Side-chain changes in a nanobody against a Lactobacillaceae thioesterase domain-containing protein

Target sequence: MTVAKFLHLNAEILTAELVTVTLPITAQTKQPYGVVHGGINALIAEEAASLGANEALKAAGRLDEVAVGVDIQTHHLASVTQGVLEGRATPIKIGGRIQTWQVTIREMITDTETAFSTVTLTSMSRPK

Starting nanobody: EVQLVESGGGLVQAGGSLRLSCVASGITIENRPTAWYRQPPGNERDWVATIYRDYTFYADSVKGRFTVSRDNAKNTLYLQMNSLEPEDTATYYCWDYRARIWGQGTLVTVSS

Co-folded model of the target and the binder:
């Protein structure tokens, strides 16, 4: 079972120019105080950016490569207690070896922006 | 064209029940977050309930009294409203978060 399956993270739009992912807020995503753990924002951001970076590799014909995260910086902007989180990832720069993506995360019921992230990824050969 | 059409509103006495329906066309609501909102007379629209896949979320004021559900075969969103109070009087709207559209609304009046 992957972390995405465990947390019910679903890709809704999946292209090299835009990725949207959603994650329902459940007890498993919360701190004991009932707010969503800030690390969930970072997890959403890394997943969305990784999906987009892999789409960019595919679009470039680089089917034997996979994008792996190098760095992520997440700015936590607001706390939420329920609803559906949506990450929207768009590229800042798609280079030959290094890609940089930005991700906004918002809670869809209240339209609350919960985080903003930048994600840097590198390409590497797929494991056998 | 995406459309949401609400129905099932009416006049009901306090303590009573109603079931609202929202029929969607132009989109398939099965895997989309969709919601009920309500607008009391002279006030802003307030969130009531949201359904996404198998997850439901409720405003505190309706929790335990209202149930949101979906019939995928009919592409229809429902709101079962029980133990209605005069404060539940409002025009009820359905909303699709991705298309960002409202229905035309259905009026619920709860008398004491």
């Amino acid at each position: 079972m992957t972390v995405a399956k465990f947390l019910h993270l679903n890709a809704e739009i999946l292209t090299a120019e835009l990725v949207t992912v959603t994650l329902p807020i459940t007890a498993q995503t919360k701190q004991p105080y009932g707010v969503v753990h800030g690390g969930i924002n970072a997890l959403i951001a890394e997943e969305a950016a990784s999906l987009g970076a892999n789409e960019a590799l595919k679009a470039a014909g680089r089917l034997d490569e996979v994008a792996v995260g190098v760095d992520i910086q997440t700015h936590h902007l607001a706390s939420v207690t329920q609803g559906v989180l949506e990450g929207r990832a768009t590229p800042i720069k798609i280079g030959g070896r290094i890609q940089t993506w930005q991700v906004t995360i918002r809670e869809m019921i209240t339209d609350t922006e919960t985080a903003f992230s930048t994600v840097t990824l590198t390409s590497m050969s797929r494991p056998k | 064209e995406v459309q949401l059409v609400e129905s099932g509103g009416g006049l009901v006495q306090a303590g009573g029940s109603l079931r609202l329906s929202c029929v969607a066309s132009g989109i398939t609501i099965e895997n989309r977050p969709t919601a009920w909102y309500r607008q009391p007379p002279g006030n802003e629209r307030d969130w009531v309930a949201t359904i996404y896949r198998d997850y439901t979320f409720y405003a505190d004021s309706v929790k335990g009294r209202f149930t949101v559900s979906r019939d995928n075969a009919k592409n229809t969103l429902y709101l079962q409203m029980n133990s209605l109070e005069p404060e539940d009087t409002a025009t009820y709207y359905c909303w699709d978060y991705r298309a960002r559209i409202w229905g035309q609304g259905t009026l619920v009046t709860v008398s004491s």

The site on this thioesterase domain-containing protein combines strand residues Asn10, Glu12, Thr22, Pro24 and Val84 with loop residues including His8, Thr26, Gln82, Gly83, Met108 and Ile109. Numbering is sequential along each chain, without an antibody scheme. All structures and outcomes are computed, not measured. Each round changes the nanobody and is compared with the parent sequence, the best design so far.

Round 1 tests p.Tyr58Phe/p.Tyr97Phe, and predicted binding is greatly diminished. In the parent, the backbone of Tyr58 hydrogen-bonds to target Gln82, while Tyr97 rests against target Met108 and Ile109. Only two hydroxyls are removed, yet the variant cannot be placed reliably. The contacts do not explain why.

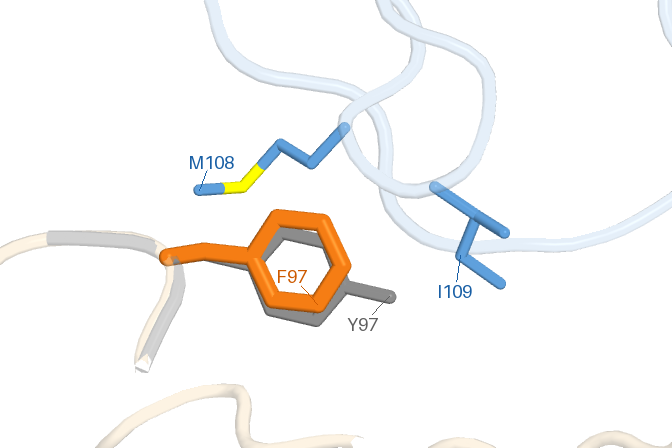
Here p.Tyr97Phe is laid onto the parent pose near target Met108 and Ile109, with the old side chain gray, the new one orange and target residues blue. Each close-up shows one of several predicted models, with close polar atoms joined by dashes; only those that persist from model to model count as bonds in the text.

In round 2, for p.Tyr97Phe/p.Arg98Lys, the model expects binding to fall sharply. Arg98 in CDR3 forms a salt bridge with target Glu12. Lysine keeps the charge but has less reach and fewer hydrogen-bond donors. No dependable pose emerges, and the two changes cannot be separated.

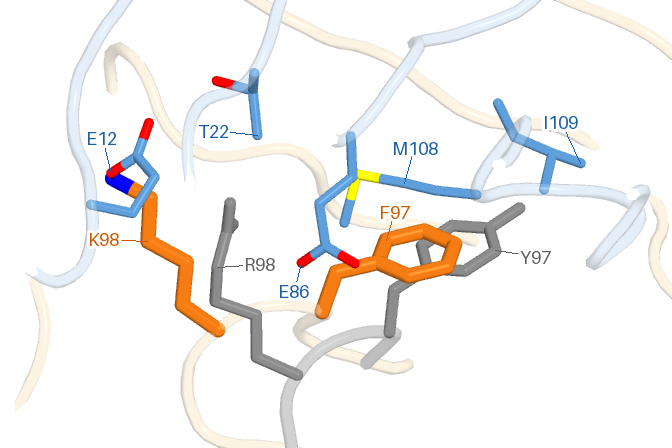
The p.Tyr97Phe/p.Arg98Lys changes appear with target Glu12, Met108 and Ile109.

Given p.Arg53Gly/p.Tyr55Gly in round 3, predicted binding drops steeply. Arg53 touches target Asn10 and pairs with Glu12, while Tyr55 covers target His8, Pro24 and Thr26 and hydrogen-bonds to His8. Glycines remove both side chains and probably loosen CDR2, which could explain the uncertain placement.

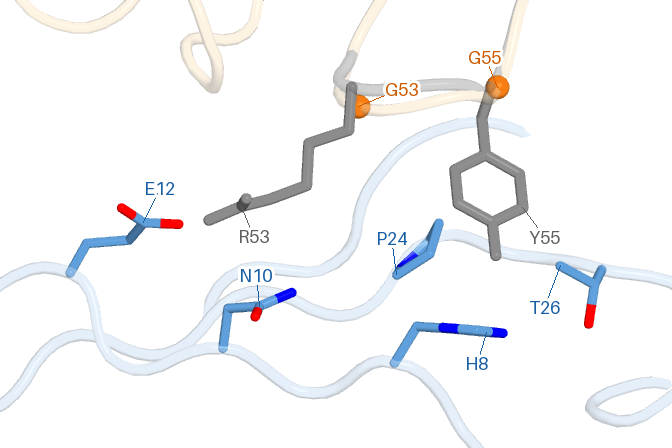
The p.Arg53Gly/p.Tyr55Gly changes are overlaid on the parent pose beside target His8, Asn10, Glu12, Pro24 and Thr26.

Round 4 brings p.Tyr52Ser, with modelled binding much diminished. Tyr52 lies across target Thr22, Pro24 and Val84 and hydrogen-bonds to Glu12 and Thr22. Serine retains a hydroxyl but is presumably too short to deliver it or cover that surface, and no convincing complex results.

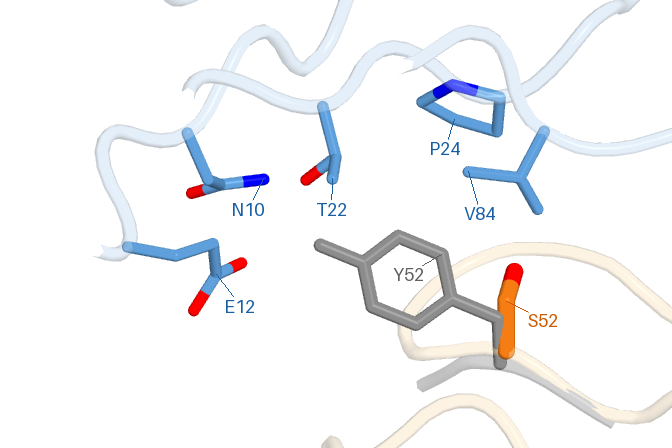
The p.Tyr52Ser change is overlaid on the parent pose near target Glu12, Thr22, Pro24 and Val84.

For p.Arg100Met in round 5, the model expects a large fall in binding. Arg100 in CDR3 sits near target Arg106, so removing its charge might seem helpful. Instead the pose becomes unreliable, which this contact does not explain.

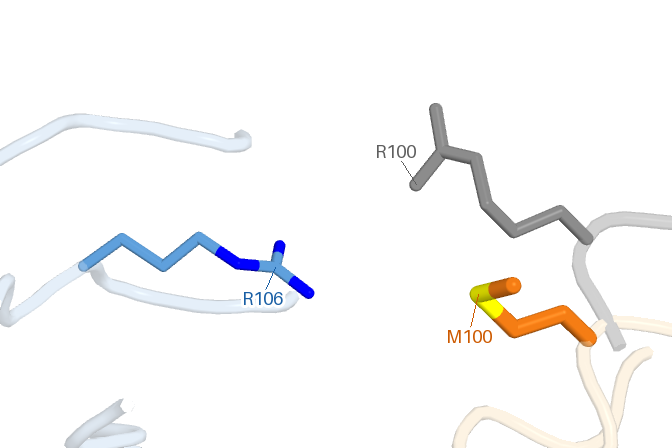
The p.Arg100Met change appears with target Arg106.

With p.Pro33Lys in round 6, computed binding drops heavily. Pro33 in CDR1 leans on target Met108. A charged amine may suit that nonpolar neighbor poorly, though there is no trustworthy pose to check.

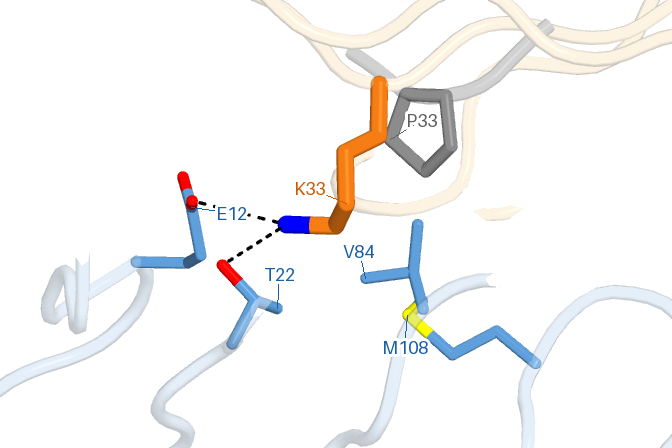
The p.Pro33Lys change appears with target Glu12, Thr22, Val84 and Met108.

Round 7 tests p.Thr50Val/p.Asp54Glu, and predicted binding is enhanced. Val50 meets target Ile109 as threonine did, with a methyl replacing the hydroxyl. Glu54 just grazes target His8, whereas aspartate had no lasting contact. Either could contribute, and both enter the parent sequence.

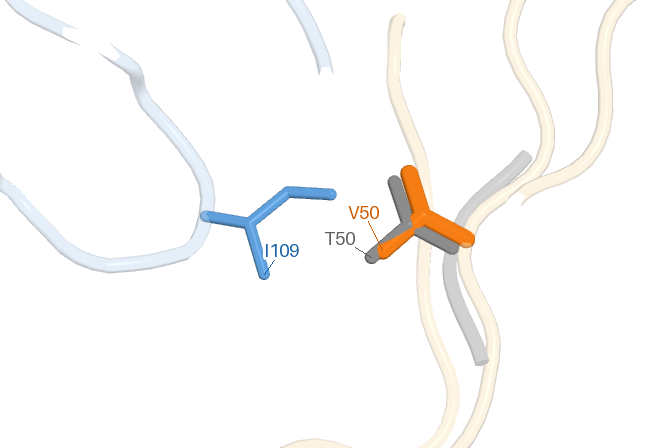
The p.Thr50Val change is shown against target Ile109.

For p.Tyr55Glu in round 8, the model expects binding to fall. The ring's contacts with target His8, Pro24 and Thr26 disappear, and the nanobody adopts a different pose in which Glu55 pairs with target Arg88. That salt bridge apparently does not repay the lost packing.

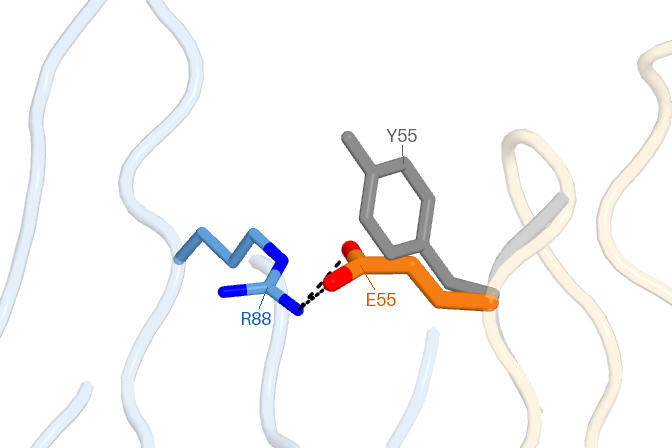
The p.Tyr55Glu change appears with target Arg88, with the old binder laid onto the new pose.

Given p.Tyr52Arg in round 9, predicted binding drops sharply. In this parent, Tyr52 hydrogen-bonds to target Asn10 and Thr22 and covers Pro24 and Val84. Arginine could in principle pair with target Glu12, but no credible pose is found. A flexible, charged chain seems a poor substitute for the ring.

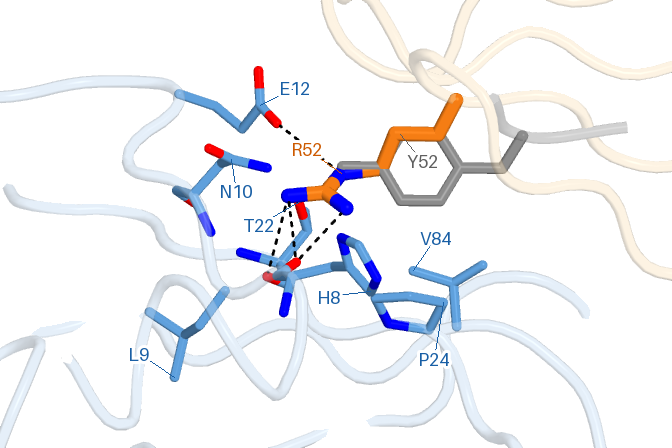
The p.Tyr52Arg change appears among target Asn10, Glu12, Thr22, Pro24 and Val84.

Round 10 combines p.Tyr52Phe/p.Tyr58His, and modelled binding is diminished. Phe52 touches target Thr22 and Val84 but loses the hydrogen bonds and the Pro24 contact. His58 only brushes target Gln82, and the nanobody's Arg53 loses a hydrogen bond to target Asn10. The missing hydroxyl at 52 plausibly matters, but it is not isolated.

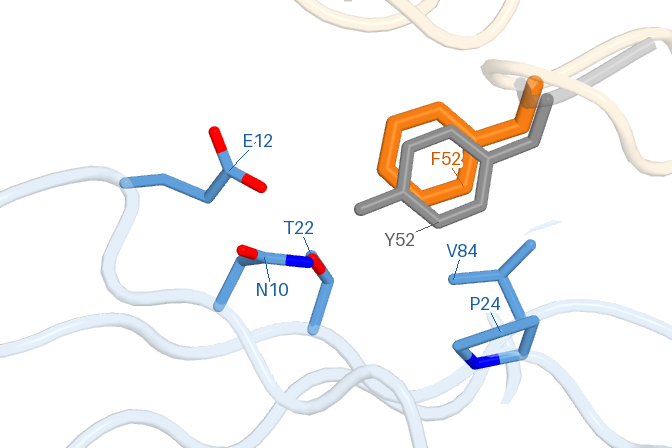
The p.Tyr52Phe change is shown with target Asn10, Thr22, Pro24 and Val84.

For p.Tyr55Phe in round 11, the model expects binding to rise. The ring still covers target His8, Pro24 and Thr26, although its hydrogen bond to His8 goes, as does Arg53's to target Asn10. This patch seems to favor the ring itself, perhaps because a hydroxyl is costly to strip of water. Phe55 is carried forward.

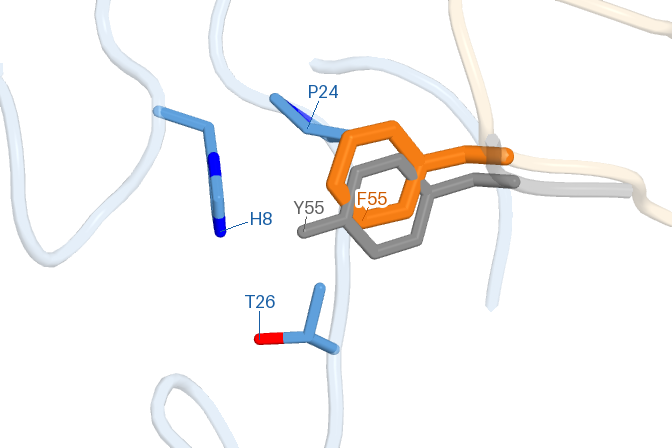
The p.Tyr55Phe change is shown against target His8, Pro24 and Thr26.

With p.Tyr97Phe alone in round 12, predicted binding stays about level. Either ring rests against target Met108 and Ile109, so the hydroxyl looks dispensable. This points toward the accompanying changes in rounds 1 and 2, although the parent was different then. Tyr97 stays.

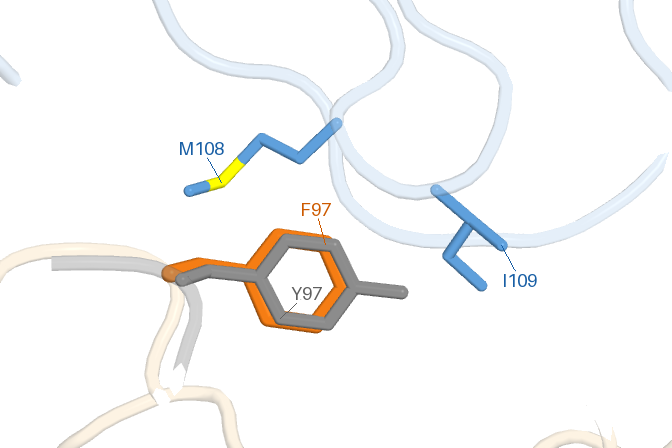
The p.Tyr97Phe change is shown against target Met108 and Ile109.

Round 13 tests p.Phe55Trp/p.Tyr97Arg, and computed binding is greatly diminished. Trp55 meets the same target residues as phenylalanine. Arg97 keeps target Met108, loses Ile109 and gains a salt bridge to Glu86, while the nanobody's Tyr37 gains a hydrogen bond to the target Ile109 backbone. Extra bulk at 55 or charge beside nonpolar residues may outweigh these new bonds.

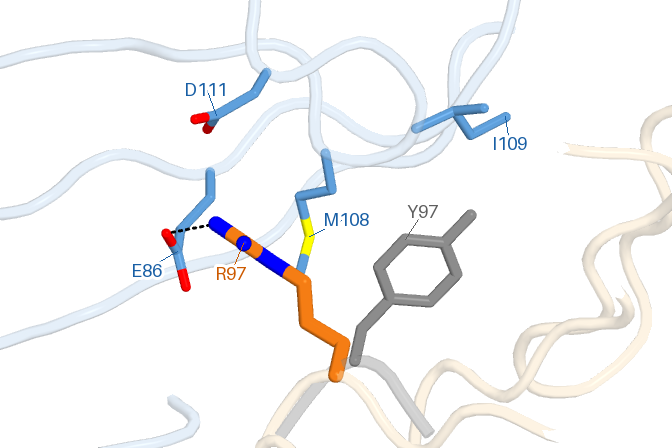
The p.Tyr97Arg change appears with target Glu86, Met108 and Ile109.

For p.Pro33Met in round 14, the model expects binding to rise. Methionine keeps the contact with target Met108 and also reaches Val84. It is about as long as the lysine tried earlier but uncharged, which suggests this spot favors nonpolar reach. The gain comes even though Arg98 loses its salt bridge to target Glu12. Met33 joins the parent sequence.

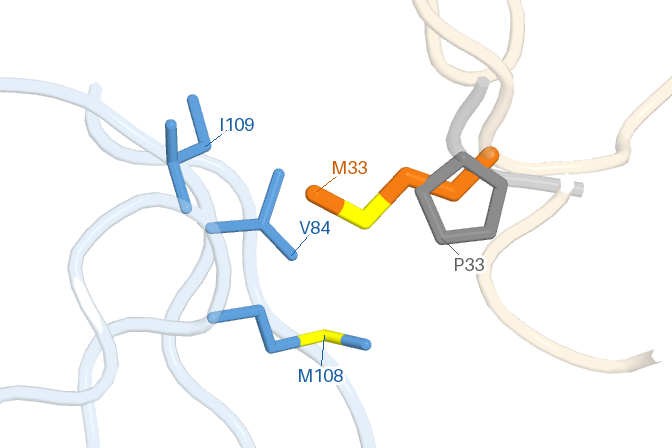
The p.Pro33Met change is shown with target Val84, Met108 and Ile109.

Given p.Val50Thr/p.Arg98Ala in round 15, predicted binding stays roughly level. Threonine still meets target Ile109, and alanine gives up only a glancing contact with target Glu12. Unless the effects cancel, neither Val50 nor Arg98 is essential here, which cautions against crediting valine alone for round 7. The parent is kept.

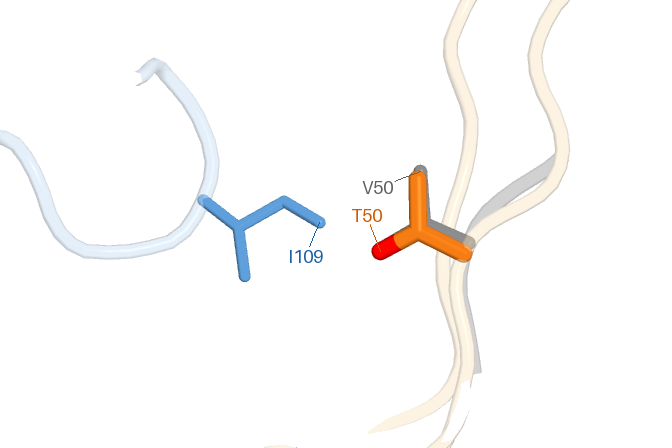
The p.Val50Thr change is shown against target Ile109.

Round 16 brings p.Arg53Glu/p.Phe55Gln, with modelled binding diminished. Glu53 hydrogen-bonds to target His8 and Asn10, but the salt bridge to Glu12 is gone. Gln55 touches target Pro24 and Thr26 while losing His8. Both the charge reversal near an acidic residue and the missing ring are plausible costs.

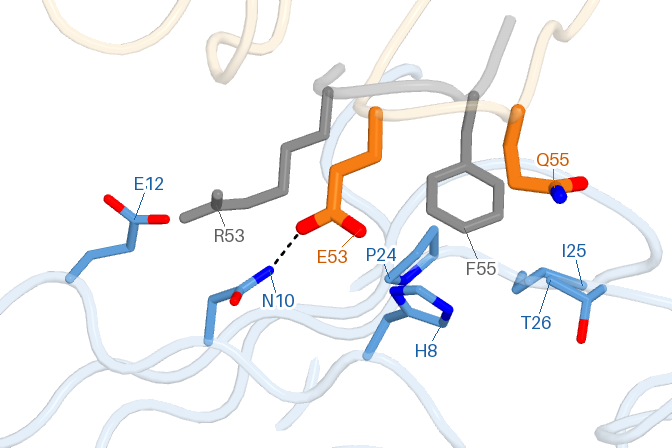
The p.Arg53Glu/p.Phe55Gln changes appear with target His8, Asn10, Glu12, Pro24 and Thr26.

For p.Asn31Asp in round 17, the model expects binding to hold. Neither side chain at this CDR1 position makes lasting contact with the target, so the added charge probably has little to act on. Asn31 stays.

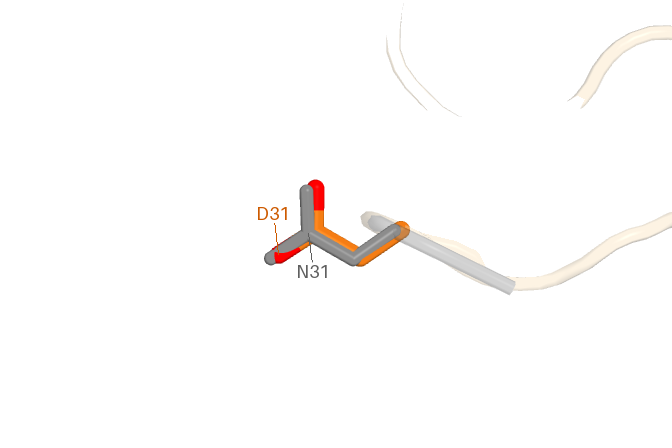
The p.Asn31Asp change is shown with no target residue close enough to draw.

With p.Arg98Lys in round 18, computed binding stays about level. Arginine only skims target Glu12, and lysine makes no persistent contact. The same change may have mattered more in round 2, when there was a salt bridge to lose. Arg98 stays.

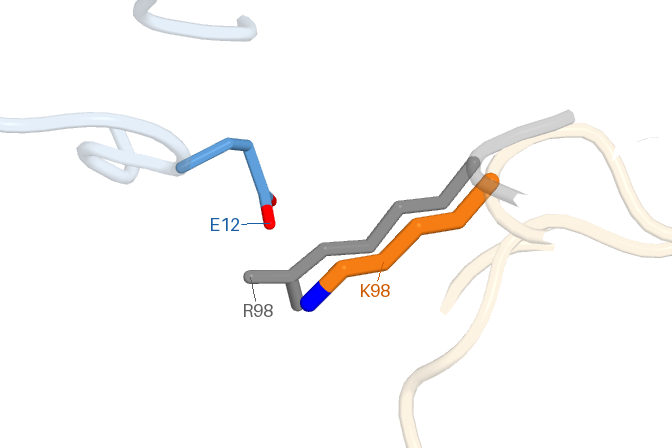
The p.Arg98Lys change appears with target Glu12.

Round 19 tests p.Phe55Leu/p.Phe57Thr, and predicted binding is greatly diminished. Leu55 retains only target Pro24, losing His8 and Thr26. Thr57 hydrogen-bonds to target Gln82 but abandons Gly83, Val84 and Ile109, which phenylalanine covered. One hydrogen bond apparently cannot replace two broad ring contacts.

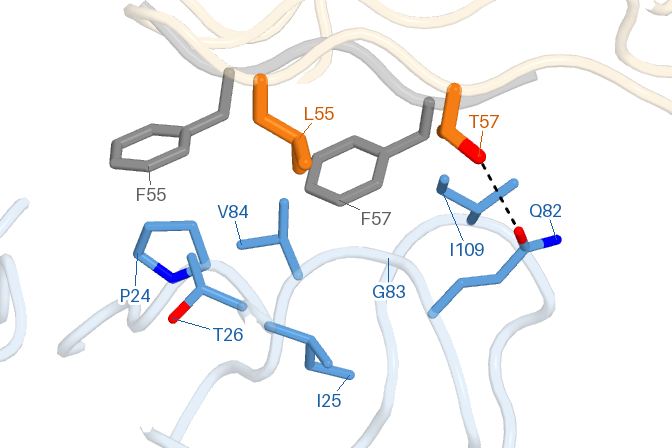
The p.Phe55Leu/p.Phe57Thr changes appear with target Pro24, Thr26, Gln82, Gly83, Val84 and Ile109.

The best design is the one from round 14, carrying p.Pro33Met/p.Thr50Val/p.Asp54Glu/p.Tyr55Phe. It is predicted to bind far better than the starting nanobody, with a confidently modelled interface.

Final nanobody: EVQLVESGGGLVQAGGSLRLSCVASGITIENRMTAWYRQPPGNERDWVAVIYREFTFYADSVKGRFTVSRDNAKNTLYLQMNSLEPEDTATYYCWDYRARIWGQGTLVTVSS

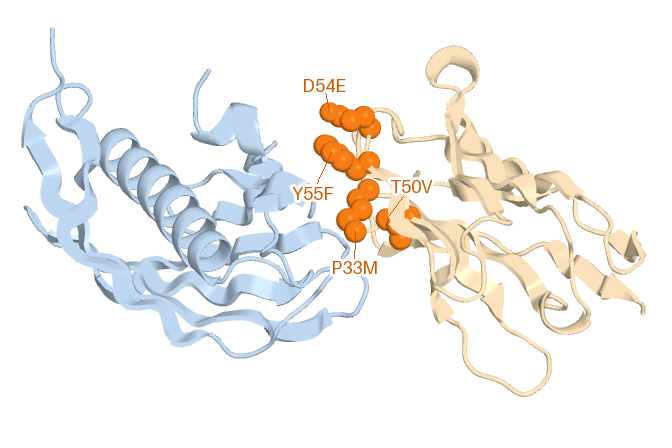
The whole final complex is shown with the target pale blue, the binder pale orange and the side chains that differ from the start as orange spheres.

For this target, the predictions favor an interface carried by aromatic CDR2 residues. That means tyrosine at 52, with its ring over target Pro24 and Val84 and its hydroxyl near Glu12 and Thr22, phenylalanine at 55 over target His8, Pro24 and Thr26, and phenylalanine at 57 over target Gly83, Val84 and Ile109. Arg53 supplies the salt bridge to target Glu12 and Tyr58 a backbone bond to target Gln82, though neither they nor Phe57 were changed alone.

Around target Val84, Met108 and Ile109, the predictions favor uncharged side chains: methionine at 33, the framework Trp47, valine or threonine at 50, and tyrosine or phenylalanine at 97. Positions 31 and 98 look tolerant in the final design, while Arg100 is best left alone for reasons the contacts do not reveal. The predictions argue against shrinking the CDR2 rings, putting charge at 33, 52, 55 or probably 97, and trading broad packing for a single new polar bond.